# Designing a minibinder against a Sphingobium phasin domain

The starting design is a 91-residue minibinder that lays its second and third helices against a largely helical target, a phasin domain-containing protein from Sphingobium. All structures and effects on binding here are a structure prediction model's estimates, not measurements.

Target sequence: MSKADSPMPLSKNAAQTVVTDLNMAYAKLDDLLAHTLRASANMIEVGRSMGLDPLSGQKIFSDLTRCTNAILQSRQSLVEAHSKAHRIRKRSEVADENLFGCPREKMQSGKAGVPSLFGDMPGSAAA

Starting design: RDRDDFDFEEAARALRDLLRRAARRNDGNDAVTAFAASALEAVLAFREIGRDSGGGDGDDDLVEAVRALFDAVSDFLQEMARARRRQFSSS

Structure prediction before any mutation:
């Protein structure tokens, strides 16, 4: 009689929402990193062509590295959150994945959509 | 309080304003204008991520990223302005 309606301590919807939000955050951080690296390359090229003083350039380029490293640190925090979400799912009997709608079953059935080994958001991989 | 949220948005807004001014000041220099456009896209992405995080989540790494970009852009634009003045001062 004390059997939970949900197969895990967290609701299944809440756990899937967290994973979906993490995957979207990865995509946004990767885009941000790419844009920032592109802006950095442009800055270096413009500075070179306009005679940027080497001492000033060293500090400026060091700050660009500080920026990209901070973006990567934010991404590392997402990796850690993702690992925690994975452990929570594993402990909450999601290992019984043949019951119904587990994420792997969606990938398994959808070859046409290319569910992509990349994740739960097949559309994001094309961009 | 909401200090972490205000810090992130304040820094992103200041950087956006700096980049807009730089684009206007350098509209005759395609390379600087292209750089400013690329950096503005990064600032817009920063703001969107911060907004999605909700209030006060304390993504201090993204705040640091915005501050570092602001420092680099501000110093870079100052040096580019100095380089242009050197070209004009001989006329």
């Amino acid at each position: 009689m004390s059997k939970a309606d949900s197969p895990m301590p967290l609701s299944k919807n809440a756990a899937q929402t967290v994973v979906t939000d993490l995957n979207m955050a990865y995509a946004k951080l990767d885009d941000l990193l790419a844009h920032t690296l592109r802006a950095s390359a442009n800055m270096i090229e413009v500075g070179r062509s306009m005679g940027l003083d080497p001492l000033s350039g060293q500090k400026i380029f060091s700050d660009l590295t500080r920026c990209t490293n901070a973006i990567l640190q934010s991404r590392q925090s997402l990796v850690e959150a993702h690992s925690k979400a994975h452990r929570i799912r594993k402990r909450s009997e999601v290992a019984d994945e043949n019951l119904f709608g587990c994420p792997r079953e969606k990938m398994q059935s959808g070859k046409a959509g290319v569910p992509s080994l990349f994740g739960d958001m097949p559309g994001s991989a094309a961009a | 309080r909401d200090r972490d949220d205000f810090d992130f948005e304040e820094a992103a807004r200041a950087l956006r304003d700096l980049l807009r001014r730089a684009a206007r000041r350098n509209d005759g220099n395609d390379a600087v204008t292209a750089f400013a456009a690329s950096a503005l896209e990064a600032v817009l992405a920063f703001r969107e991520i911060g907004r999605d995080s909700g209030g006060g989540d304390g993504d201090d790494d993204l705040v640091e990223a915005v501050r570092a970009l602001f420092d680099a852009v501000s110093d870079f634009l100052q040096e580019m302005a100095r380089a242009r003045r050197r070209q004009f001062s001989s006329s």

Binder helix 2 runs along the target from K28 to V46, while helix 3 reaches from target S74 back to M43 and M50. Below, target residues are labelled as such, and all others are the binder's.

## Round 1: A72V and E79S

A72 sits against target D63 and L64, and E79 touches target L52 and hydrogen-bonds to target S56. Predicted affinity falls sharply. The model cannot place this variant reliably; crowding by valine or the lost hydrogen bond could be responsible.

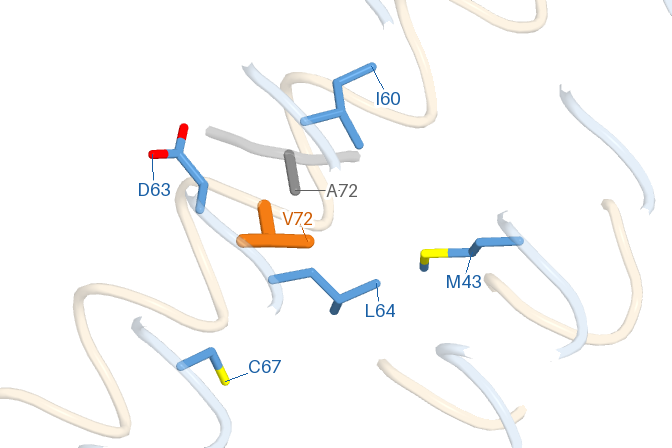
A72V near target D63 and L64, with the old side chain gray, the new one orange and target residues blue. Each close-up shows one of several predicted models, with close polar atoms joined by dashes; the text goes by what most predictions agree on, which may be fewer bonds.

## Round 2: F46A, D71E and M80Y

F46 contacts target L32 and I71, D71 forms a salt bridge with target R66, and M80 meets target M50 and L52. The combination is predicted to be deleterious. E71 keeps the bridge and Y80 finds target V46 and M50, but A46 only grazes target L32, suggesting a costly loss of hydrophobic contact.

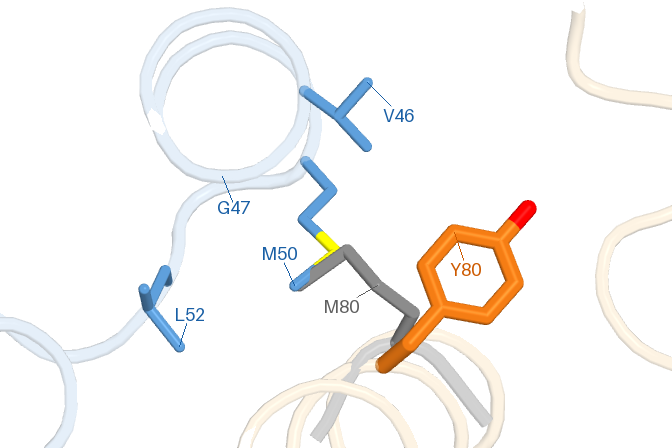
M80Y with target V46, M50 and L52.

## Round 3: A42V and D61N

A42 rests on target H35, and D61 on target Q73 and S74. These substitutions are predicted to boost binding, and both are carried forward. V42 also reaches target T36, while N61 keeps the same neighbours without a charge. Either snugger packing or charge removal might help.

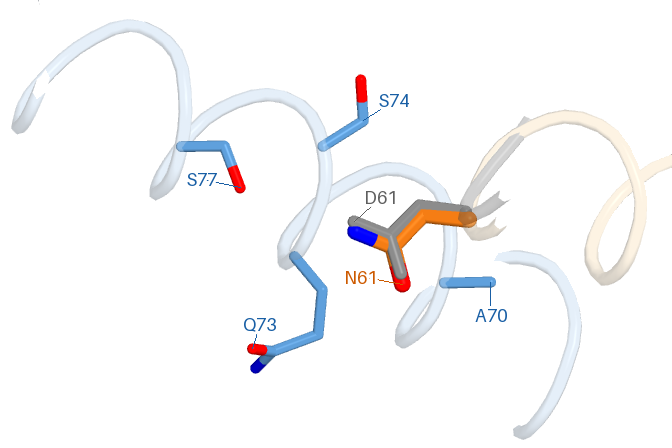
D61N beside target Q73 and S74.

## Round 4: V42A and R86M

V42 touches target H35 and T36, while R86 brushes target G51. The pair is predicted to be neutral and is not kept. A42 loses target T36, and M86 has no lasting partner. Unless the effects cancel, valine contributes little, hinting that N61 mattered more in round 3.

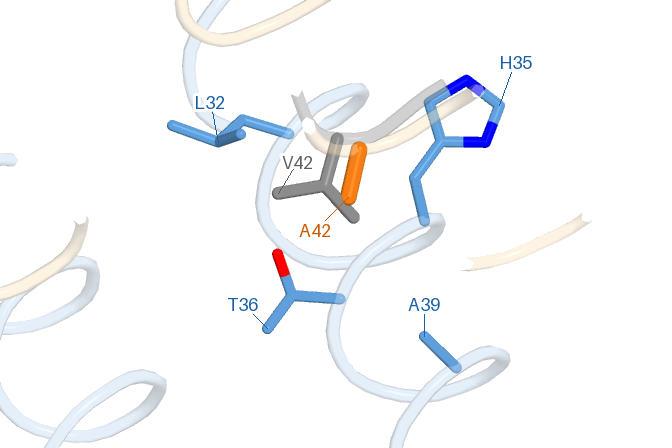
V42A near target H35 and T36.

## Round 5: L69S and F76S

L69 lightly touches target L64 and C67, and F76 lies against target M43, V46 and I60. Predicted affinity drops steeply. No dependable binding arrangement emerges, plausibly because small, polar serines cannot cover these nonpolar surfaces.

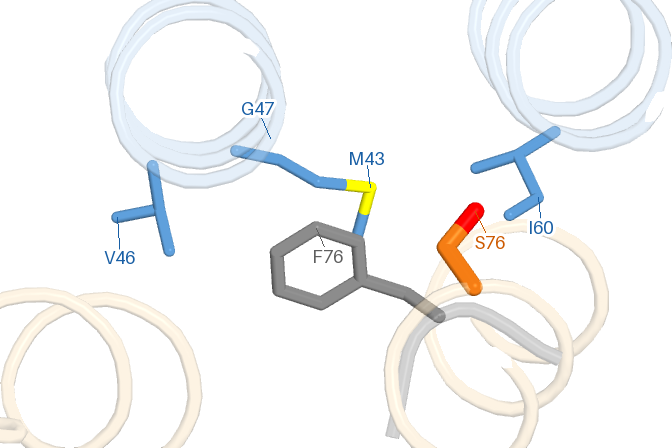
F76S laid onto the earlier design's pose, with target M43, V46 and I60.

## Round 6: F46A, D57R and A68F

F46 contacts target L32, loop residue D57 has no regular partner, and A68 meets target R66 and C67. Together the changes are predicted to diminish binding. F68 adds target D63 and R57 skims target S77, but A46 nearly loses target L32. Suspicion falls on F46A, shared with round 2.

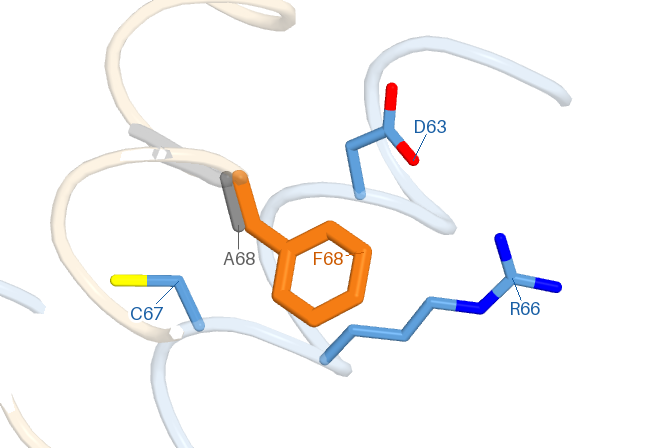
A68F with target D63, R66 and C67.

## Round 7: V42I and L62K

V42 sits against target H35 and T36, and L62 against target S74. The pair is predicted to be strongly deleterious. The binder's position becomes uncertain; isoleucine may be too large, or lysine's charge may suit a packed site poorly.

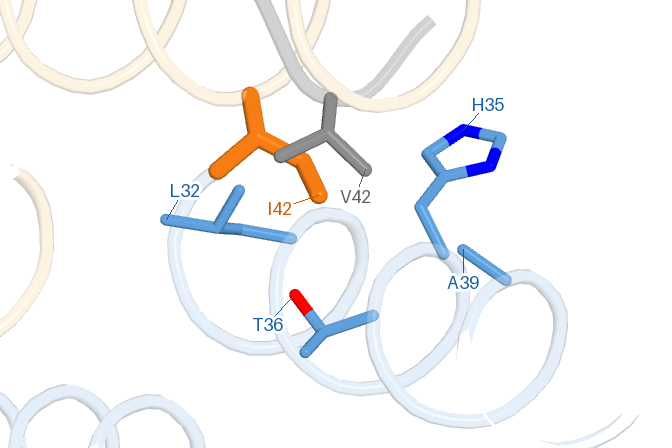
V42I among target L32, H35, T36 and A39.

## Round 8: E64N and A65L

E64 touches target A70, while A65 just reaches target C67, A70 and I71. Predicted affinity falls a long way. Without a trustworthy complex the cause is unclear, though leucine may not fit where the helices approach closely.

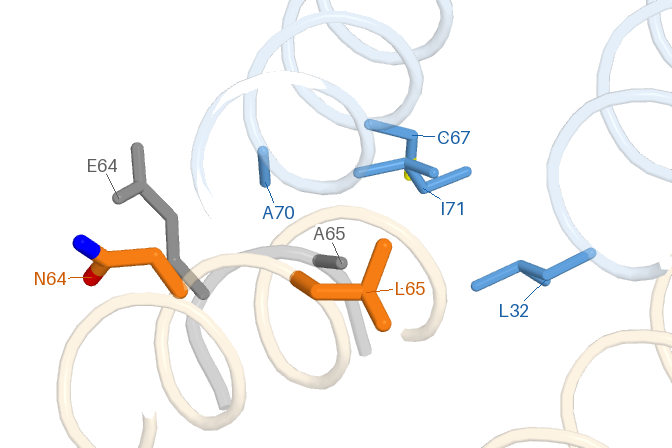
A65L and E64N near target C67, A70 and I71.

## Round 9: G58L, A68F and A83Y

G58 makes no consistent target contact, A68 meets target R66 and C67, and A83 grazes target M50. The trio is predicted to be beneficial and joins V42 and N61 in the best design so far. L58 stays unengaged, F68 keeps alanine's neighbours, and Y83 settles against target M50. Aromatic rings pack well with sulfur-containing side chains, a possible explanation, but no substitution is isolated.

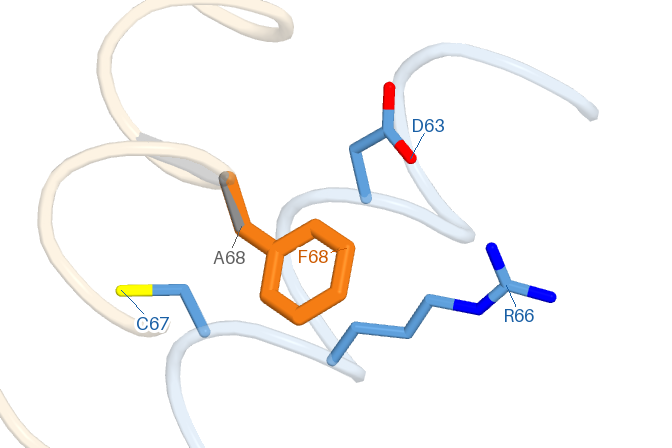
A68F alongside target R66 and C67.

## Round 10: S38D, F46A and F76L

S38 touches target A39 and hydrogen-bonds to target N42. F46 contacts target L32 and I71, and F76 spans target M43, V46, G47, M50, L52 and I60. Predicted binding weakens greatly. D38 gains a salt bridge with target R38, but A46 scarcely reaches the target and L76 retains only target M43 and I60. Losing both rings probably outweighs the new charge pair.

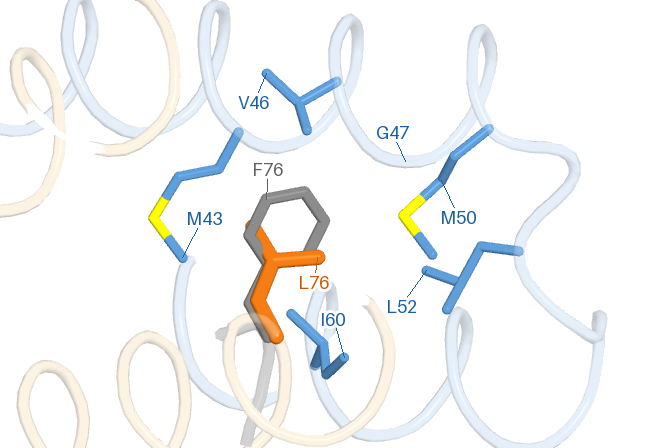
F76L with target M43, V46, M50 and I60.

## Round 11: D75V and E79W

D75 rests on target I60 near the like-charged target D63, and E79 contacts target L52 and S56. Predicted affinity falls. V75 touches target K59 and I60, and W79 covers target M50, G51 and L52 while hydrogen-bonding to target D53. However, F76 loses target G47, M50 and L52, so tryptophan may be displacing a more useful neighbour.

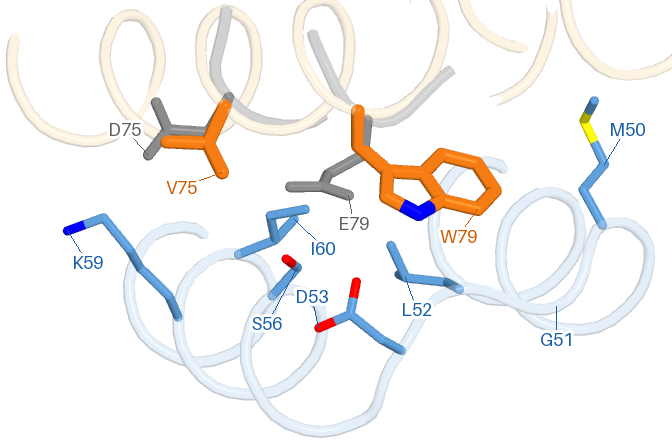
E79W and D75V near target M50, L52, D53 and I60.

## Round 12: G55N and D57R

Neither of these loop residues holds a steady contact with the target. Predicted affinity is essentially unchanged, and the pair is not adopted. N55 and R57 are equally unengaged, which likely explains why even a charge reversal passes unnoticed.

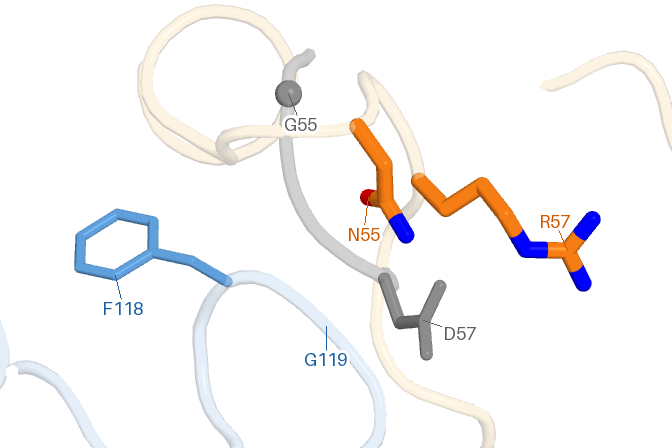
G55N and D57R, with target F118 and G119.

## Round 13: S38D and D57R

S38 touches target A39 and hydrogen-bonds to target N42, while D57 has no partner. The pair is predicted to be deleterious. R57 remains free, and D38 keeps serine's contacts, which therefore do not explain the result. Since D57R appeared harmless in round 12, S38D is the likelier cause.

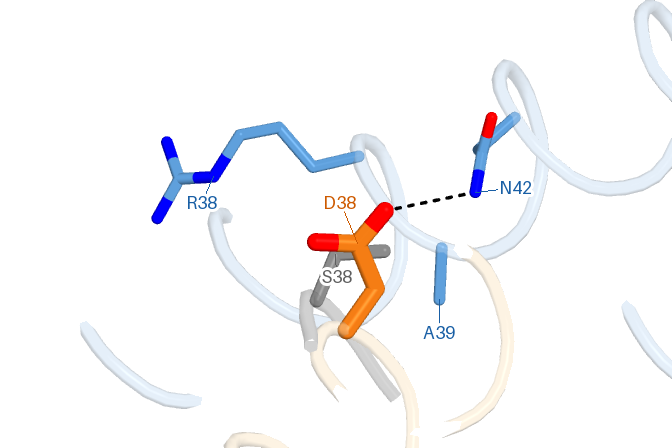
S38D beside target R38, A39 and N42.

## Round 14: S38D, D59V and F76L

S38 and D59 hydrogen-bond to target N42 and S74 respectively, and F76 covers the patch around target M43. These changes are predicted to diminish binding severely. The binder shifts: D38 moves to target L32, V59 disengages, and L76 keeps only target M43, V46 and I60. Several holds probably weaken together.

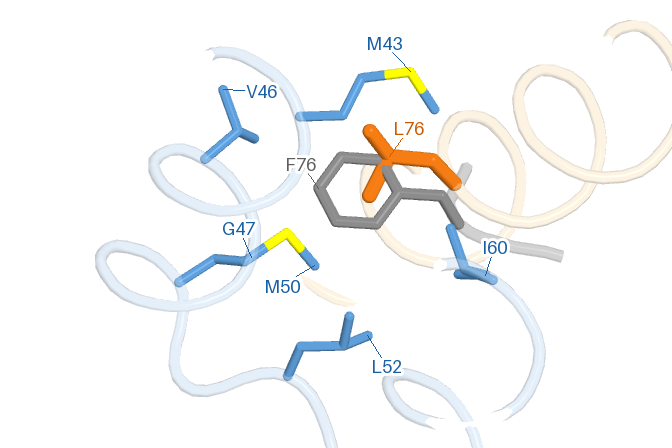
F76L amid target M43, V46, L52 and I60.

## Round 15: F68D, A72I and M80L

F68 lies on target R66 and C67, A72 on target L64, and M80 on target M50. Predicted affinity plunges. D68 forms a salt bridge with target R66 but leaves target C67, I72 adds target M43 and D63, and L80 adds target V46. The lost ring or crowding at 72 may be responsible; the latter would fit round 1.

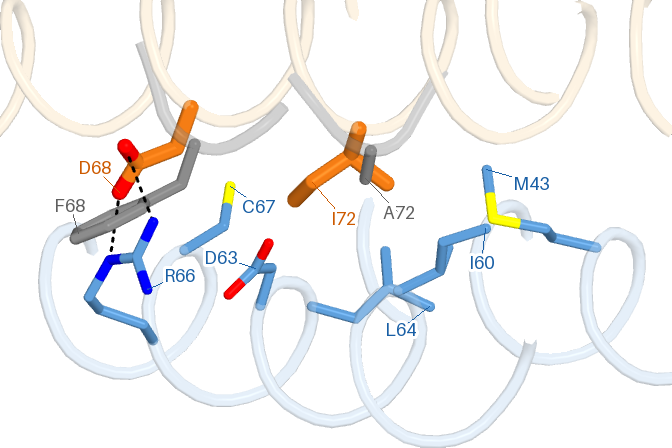
A72I and F68D near target M43, L64, R66 and C67.

## Round 16: S38Y, D59S and Y83T

S38 and D59 hydrogen-bond to target N42 and S74 respectively, and Y83 rests on target M50. The set is predicted to weaken binding. Y38 touches target R38, A39 and N42 without the hydrogen bond, S59 lets go, and T83 only skims target M50 and G51. Any of these losses could contribute.

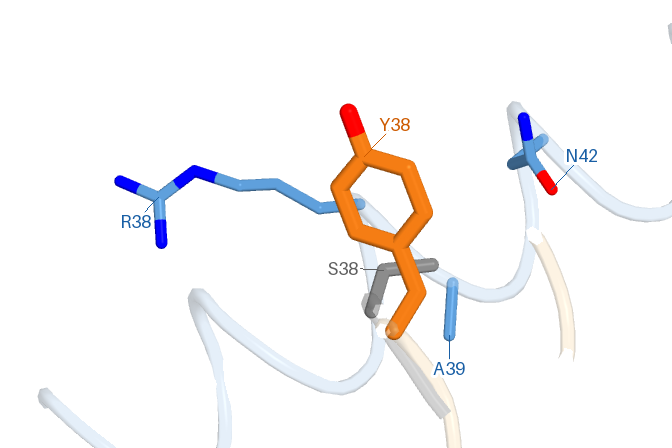
S38Y with target R38, A39 and N42.

## Round 17: A34L, F76I and E79N

The A34 backbone hydrogen-bonds to target N42, F76 spans the patch around target M43, and E79 meets target L52 and S56. The result is predicted to be highly deleterious. L34 loses the hydrogen bond, N79 leaves target S56, and I76 gives up target G47, M50 and L52. As with leucine, a smaller hydrophobe seems unable to match the ring's reach.

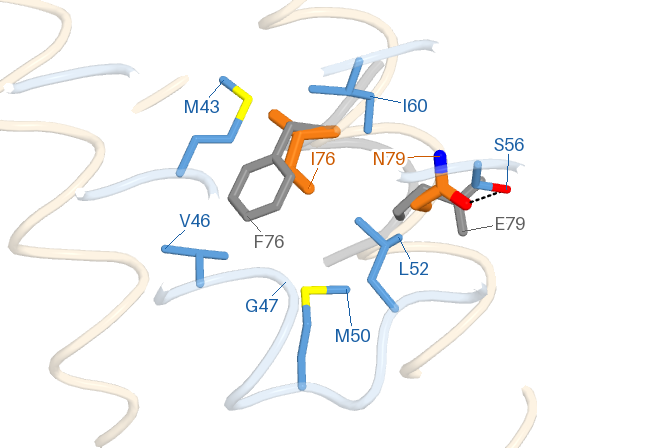
F76I and E79N near target M43, L52, S56 and I60.

## What this target wants from a binder

The best design overall comes from round 9 and carries A42V, G58L, D61N, A68F and A83Y. Its modelled interface is confident, and its predicted binding is much stronger than the starting design's.

Final design: RDRDDFDFEEAARALRDLLRRAARRNDGNDAVTAFAASALEVVLAFREIGRDSGGGDLDDNLVEAVRFLFDAVSDFLQEMARYRRRQFSSS

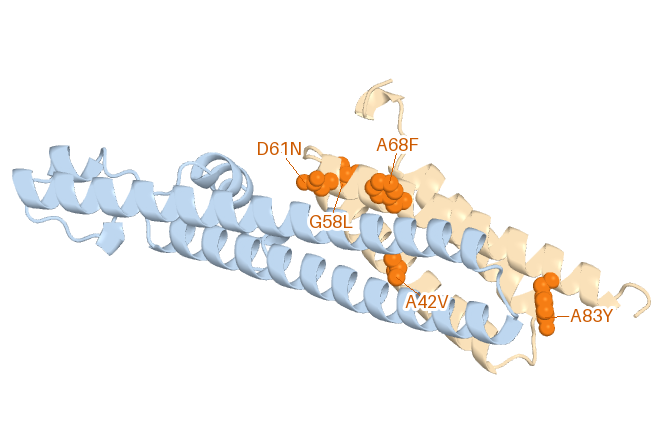
The final complex, with the target pale blue, the binder pale orange and side chains that differ from the start as orange spheres.

The predictions favor two aromatic anchors: F76 on the hydrophobic patch of target M43, V46, M50, L52 and I60, and F46 against target L32 and I71. Every variant shrinking either fares worse, though always alongside other substitutions. F68 by target R66 and C67 and Y83 on target M50 are also favored, as members of a group.

Small side chains seem best where the helices meet closely: alanine or valine at 42, and alanine at 65 and 72. The favored polar residues are S38 for target N42, and D59 and N61 by target S74. Loop positions 55 and 57 appear tolerant.

The predictions argue against aspartate at 38, bulk at 79 that intrudes on F76, and giving up aromatic packing for a salt bridge.